Interviewer: The target is a ChrR-like cupin domain-containing protein from Pseudomonadota: MDALKAVEKFPDNPEANDKLLRLVMGKVDIPDVEFEEMEPGLRNNVLIHVLFNNKNEDPVGSDAALIKYLPGAFVPLHLHRGYKMVLVLQGEYIENGEVHSPGSLIIRAPGTTHSMRSNSGCVILAMRDIPVKQLT

The starting minibinder is: MSKPEKLLIEVLQSLLDLMAEAVKAKNYEEVRILAFVLKILIKILKKDVKKKGGKEDKEYEKALDKAEKRLEKIVEEFKKQ

Modelled complex:
Amino acid sequence: MDALKAVEKFPDNPEANDKLLRLVMGKVDIPDVEFEEMEPGLRNNVLIHVLFNNKNEDPVGSDAALIKYLPGAFVPLHLHRGYKMVLVLQGEYIENGEVHSPGSLIIRAPGTTHSMRSNSGCVILAMRDIPVKQLT
Amino acid sequence: MSKPEKLLIEVLQSLLDLMAEAVKAKNYEEVRILAFVLKILIKILKKDVKKKGGKEDKEYEKALDKAEKRLEKIVEEFKKQ
């Protein structure tokens, strides 16, 4: 059975897909890249370096970015339309009140909401994917 | 490979390490989740490389192909259990 067929039966149950999965990964070094304000004029303590963004030609396209939260940064509750994967690379990342350290991988199911905070600052790798139809 | 591409390959290989450990530990729930994540990540990264035209990214494409083959081997080991 190839890996793609094995994954096609991943549950769509919101409770199963909404579970926070924490995995301990080896340390991954952050590349020396330029960060810019994610929301210029609105928020100056959340910075971003876009790795890729495929939404221009495919409205369900994927994207990936490095996101840097400066000390005290807070992003209020928001809704995800697809899977969101966060790998904590550095510092303290708080999601829905739970603290995650470097090496943590957090997976959020479609249709879920969460807020994000960092008291001391952090860097994460965030990747988003949108609907299963394109997986097959 | 660029610095961002090296990061993405390191992430893929770390996830593959975790999946291989999950297979050894017979943690089948973790295996299924990691296989799902790896399938998505590899598909996304290969699509992105093809969009860019690939000239300076041949090393990156080879690394993505290597990661995909490793995933297939881990899935084969999983099936034997």

Designer: All structures and binding effects here come from computation, not measurement.

Interviewer: What does A to L at position 35 do, together with F to L at 36?

Designer: Predicted affinity hardly moves. L35 settles against target V7, which alanine only grazes, while position 36 trades target V7 and Y83 for F10 and N17. A salt bridge to target D58 disappears, so gains and losses may cancel. The starting design remains the reference.

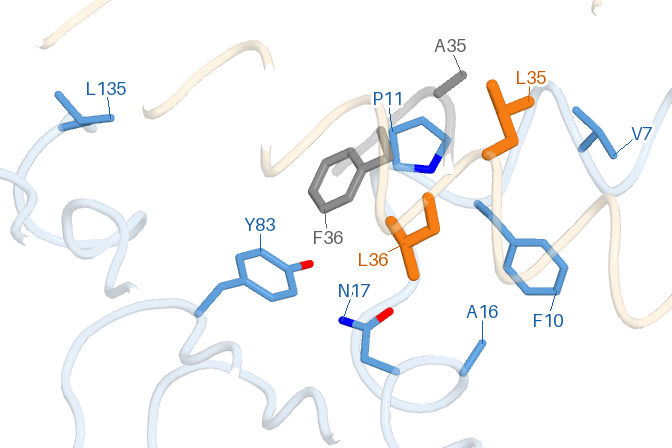
F to L at 36 and A to L at 35 near target V7, F10 and Y83, with old side chains gray, new ones orange and target residues blue. Only one of the repeated predictions is pictured each time, with dashes for its possible hydrogen bonds; some don't hold up in repeat predictions, and the text doesn't count them.

Interviewer: How about S to F at position 14, E to R at 30 and L to S at 45?

Designer: Computed binding goes down sharply, and no reliable pose emerges. Serine probably forfeits the hydrophobic contact with target F52, and phenylalanine may crowd target M25, but the three effects cannot be separated.

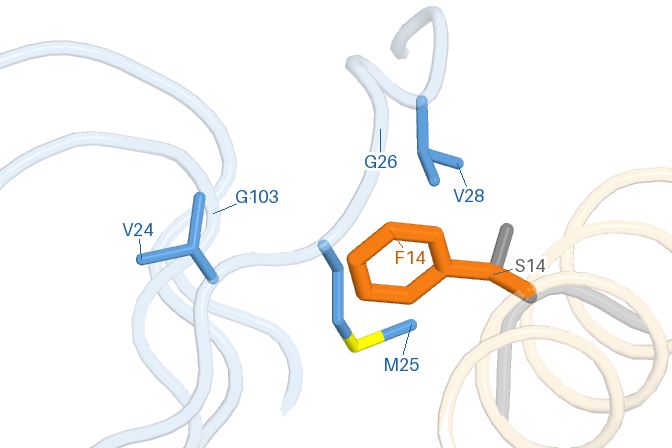
S to F at 14, overlaid on the reference pose near target V24 and M25.

Interviewer: And A to L at position 35 alone?

Designer: There is no clear predicted change. Leucine now rests on target A3, to little apparent benefit. This suggests that the earlier leucine at 36 is roughly neutral too.

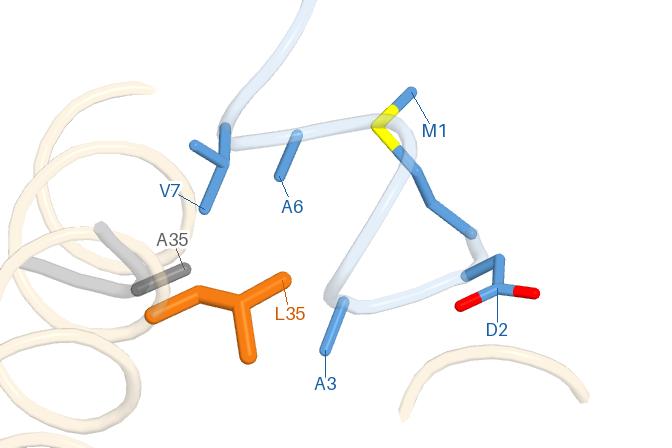
A to L at 35, near target A3 and V7.

Interviewer: What about F to A at position 36?

Designer: Predicted affinity falls, and the placement becomes uncertain. The ring, in the binder's second helix, lies against target V7 and Y83. Alanine is presumably too small to cover that hydrophobic surface.

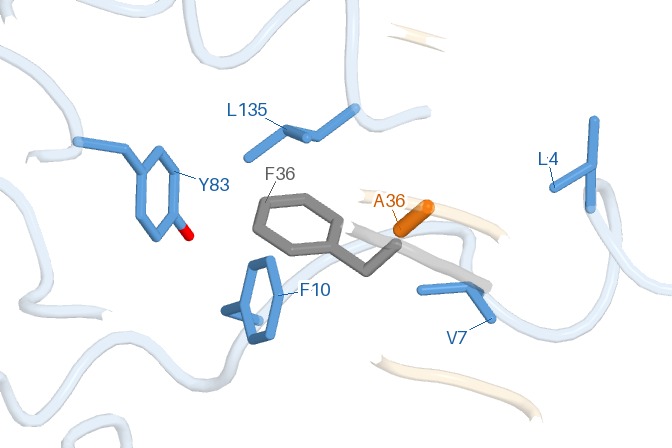
F to A at 36, near target V7 and Y83.

Interviewer: Suppose we combine L to I at position 18, L to F at 34 and F to M at 36?

Designer: That mutant is expected to be a weaker binder, with no dependable pose. In the reference, L18 contacts target L23 and L34 just brushes it. Reshaping both, along with the ring at 36, may spoil the fit, though the cause is unresolved.

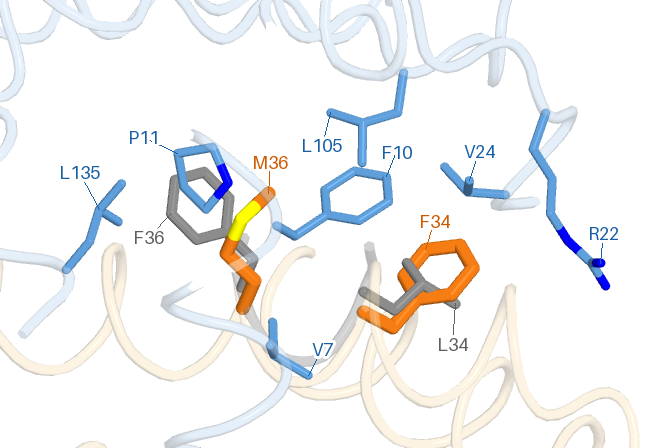
F to M at 36 and L to F at 34, with target V7, F10 and V24.

Interviewer: And I to V at position 44 with K to Q at 79?

Designer: It is a predicted loss, again without a trustworthy pose. I44 touches target F52, S62 and D129, while K79 has no lasting partner. The shorter valine is a suspect, but it is not isolated.

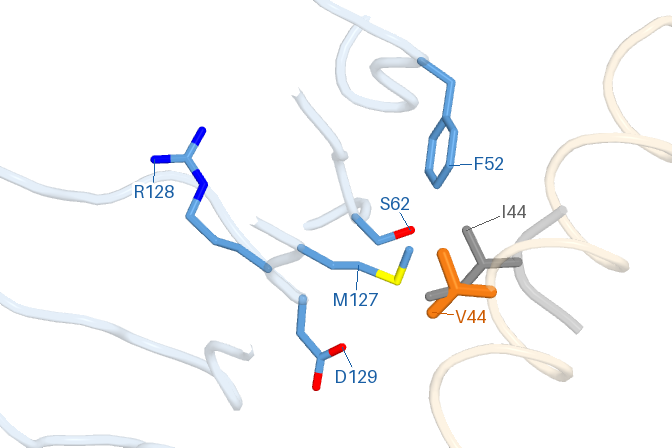
I to V at 44, near target F52, S62 and D129.

Interviewer: What happens with V to K at position 11?

Designer: Predicted affinity falls steeply, and the binder finds no convincing placement. V11, on its first helix, nestles against target L87 and L125. Burying a charge among those leucines is probably costly.

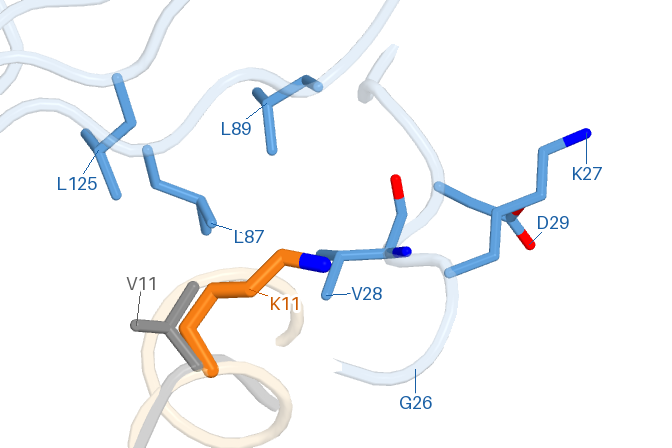
V to K at 11, overlaid on the reference pose near target L87 and L125.

Interviewer: How about L to F at position 7, L to W at 45 and K to Q at 51?

Designer: Computed binding goes up, and this becomes the reference. F7 keeps target P31 and L66 and adds V28, L89 and L125. W45 extends from target F52 to M127, and Q51 hydrogen-bonds to target E57. The larger rings plausibly fill hydrophobic space better, though credit belongs to the set.

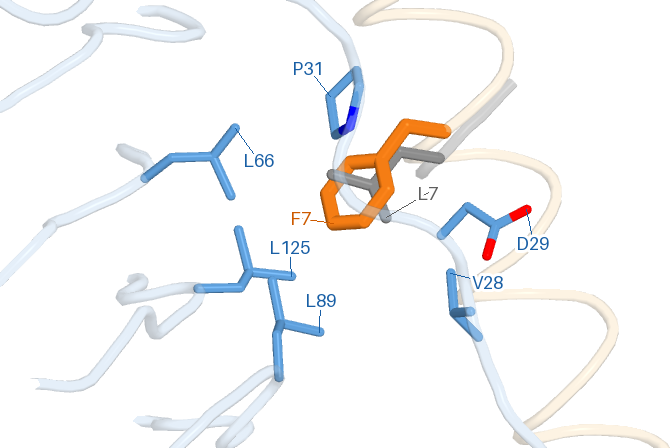
L to F at 7, among target V28, P31, L66, L89 and L125.

Interviewer: And E to K at position 30?

Designer: The predicted loss is large. Glutamate lies against target L23, whereas lysine only skims L21. The charge reversal may matter, but the contacts don't explain so big a drop.

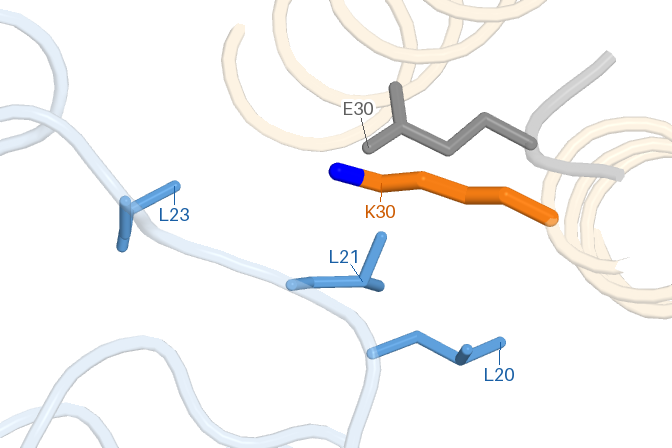
E to K at 30, beside target L21 and L23.

Interviewer: What does I to T at position 44 do?

Designer: Computed binding stays about level, so the reference stands. Threonine keeps target F52 but loses S62. The site has polar neighbors, which may accommodate a hydroxyl.

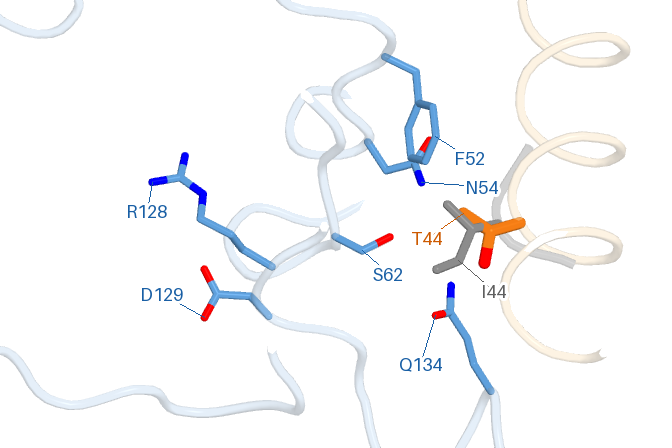
I to T at 44, near target F52 and S62.

Interviewer: What about P to F at position 4 with R to L at 32?

Designer: This is expected to be a much weaker binder, and its pose is unreliable. P4 sits loosely by target V33, H49 and L51, and R32 by target A3 and V7. A bulky ring or a lost charge could be responsible, but such faint contacts settle nothing.

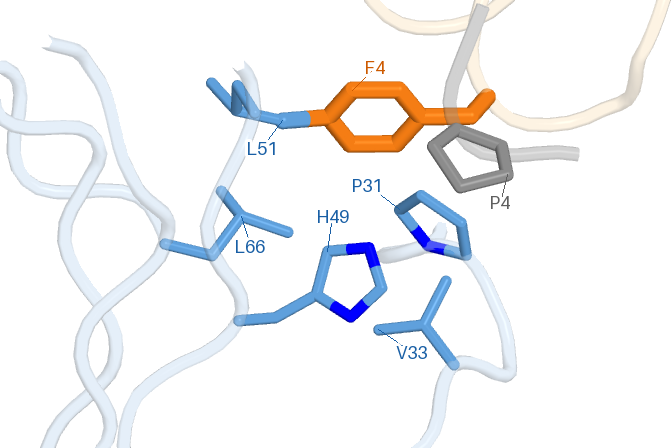
P to F at 4, near target V33, H49 and L51.

Interviewer: And I to M at position 40?

Designer: Predicted affinity rises. Isoleucine makes no steady contact, while methionine reaches Y83 and M85 on the target's strands. Its longer, flexible chain seems to bridge a gap. This mutant is the new reference.

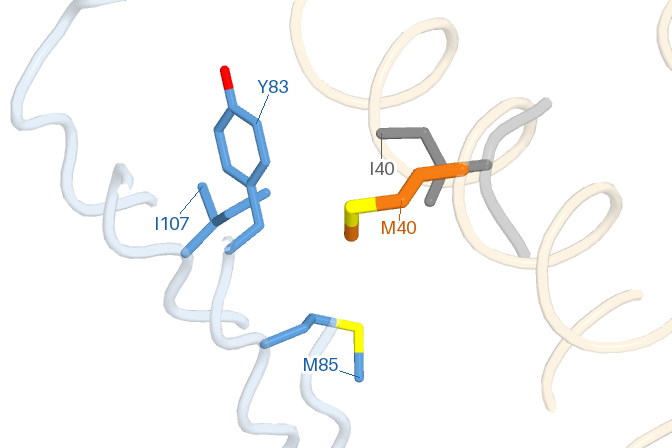
I to M at 40, beside target Y83 and M85.

Interviewer: How does F to V at position 7 fare with W to F at 45?

Designer: Computed binding goes down heavily, leaving no credible pose. Both side chains shrink. Valine probably cannot span the pocket from target V28 to L125, while phenylalanine might still cover target F52 and M127, but this mutant cannot separate them.

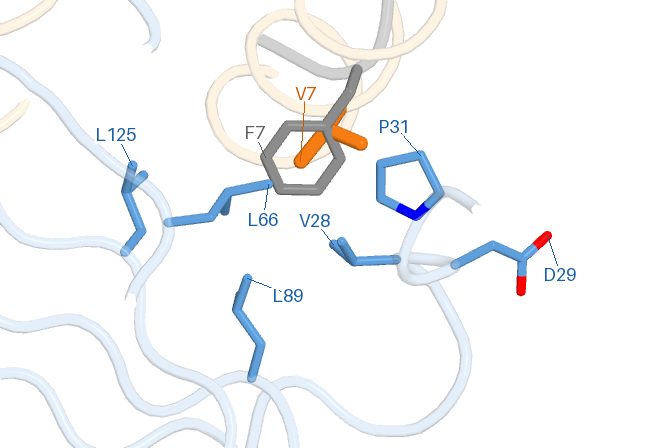
F to V at 7, among target V28, L66 and L125.

Interviewer: What about L to T at position 18?

Designer: It brings a predicted gain and becomes the reference. Leucine leans on target M25, whereas threonine touches L23 and hydrogen-bonds to the backbone of V24. The pose shifts, letting binder S14 bond to that backbone too and binder L15 meet target L23. Small hydroxyl side chains appear to suit this loop.

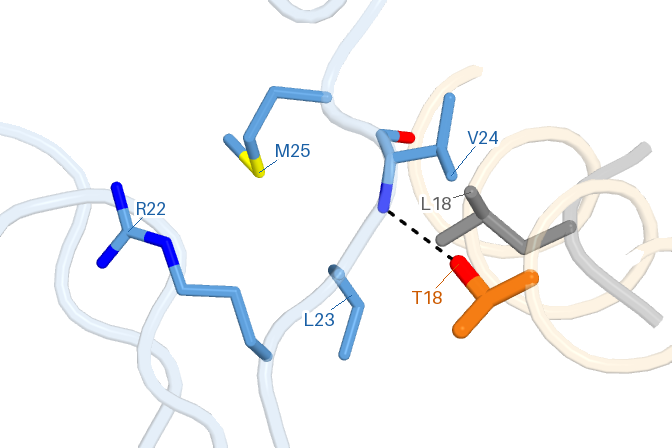
L to T at 18, beside target L23, V24 and M25.

Interviewer: And I to M at position 44 with W to F at 45?

Designer: The mutant is expected to be a stronger binder and replaces the reference. M44 retains target F52 and S62, swaps I130 for D129, and hydrogen-bonds through its backbone to target N54. F45 covers target F52 and M127 as tryptophan does. Neither earns sole credit, but tolerance of F45 points to valine at 7 as the earlier problem.

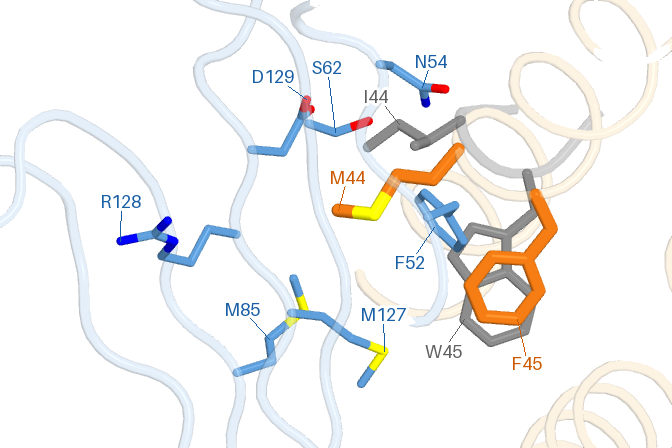
I to M at 44 and W to F at 45, near target F52, N54 and M127.

Interviewer: What about A to I at position 35 with K to S at 79?

Designer: Predicted affinity is essentially unchanged, so neither is kept. Isoleucine meets target V7 more loosely than alanine, and serine gives up target M1 and A3. These contacts seem dispensable.

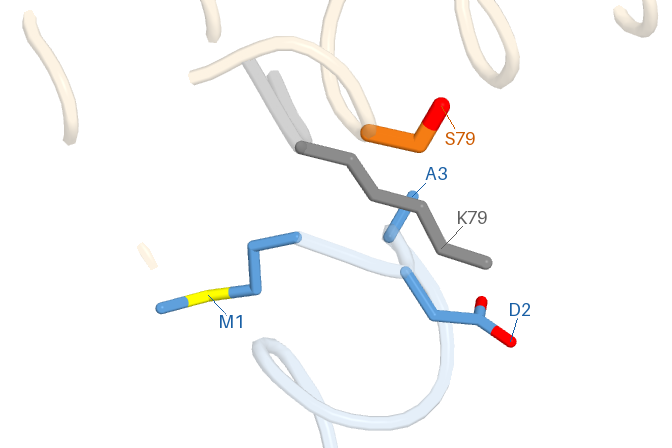
K to S at 79, near target M1 and A3.

Interviewer: Which design comes out best overall?

Designer: The reference carrying F7, T18, M40, M44, F45 and Q51. Its modelled interface is confident, and its predicted affinity is far above the start: MSKPEKFLIEVLQSLLDTMAEAVKAKNYEEVRILAFVLKMLIKMFKKDVKQKGGKEDKEYEKALDKAEKRLEKIVEEFKKQ

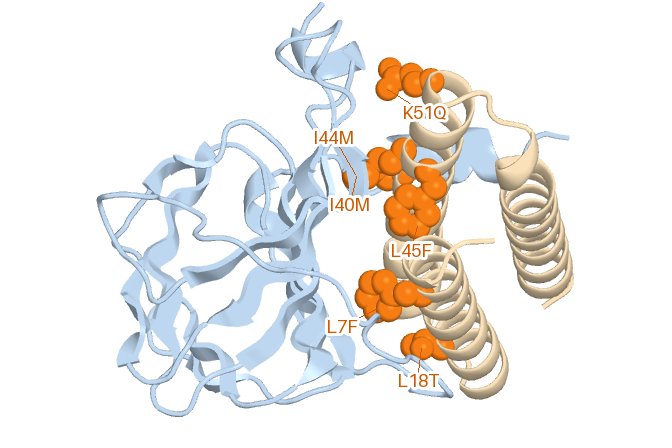
The final complex, with the target pale blue, the binder pale orange and side chains that differ from the start as orange spheres.

Interviewer: So what does this target want from a binder?

Designer: The predictions favor hydrophobic side chains along two helices. The first offers an aromatic at 7 for the pocket around target L66 and L89, and valine at 11 for target L87 and L125. The second offers a sizeable hydrophobe at 36, methionine at 40 for target Y83 and M85, and an aromatic at 45 for target F52 and M127. Methionine at 44 does well alongside F45. Hydroxyls at 14 and 18 suit the backbone of target V24, while enlarging position 35 adds little.

The predictions disfavor lysine at 11 or 30 and alanine at 36. Valine at 7, serine at 45 and phenylalanine at 4 or 14 also look risky, though each appears only alongside other mutations.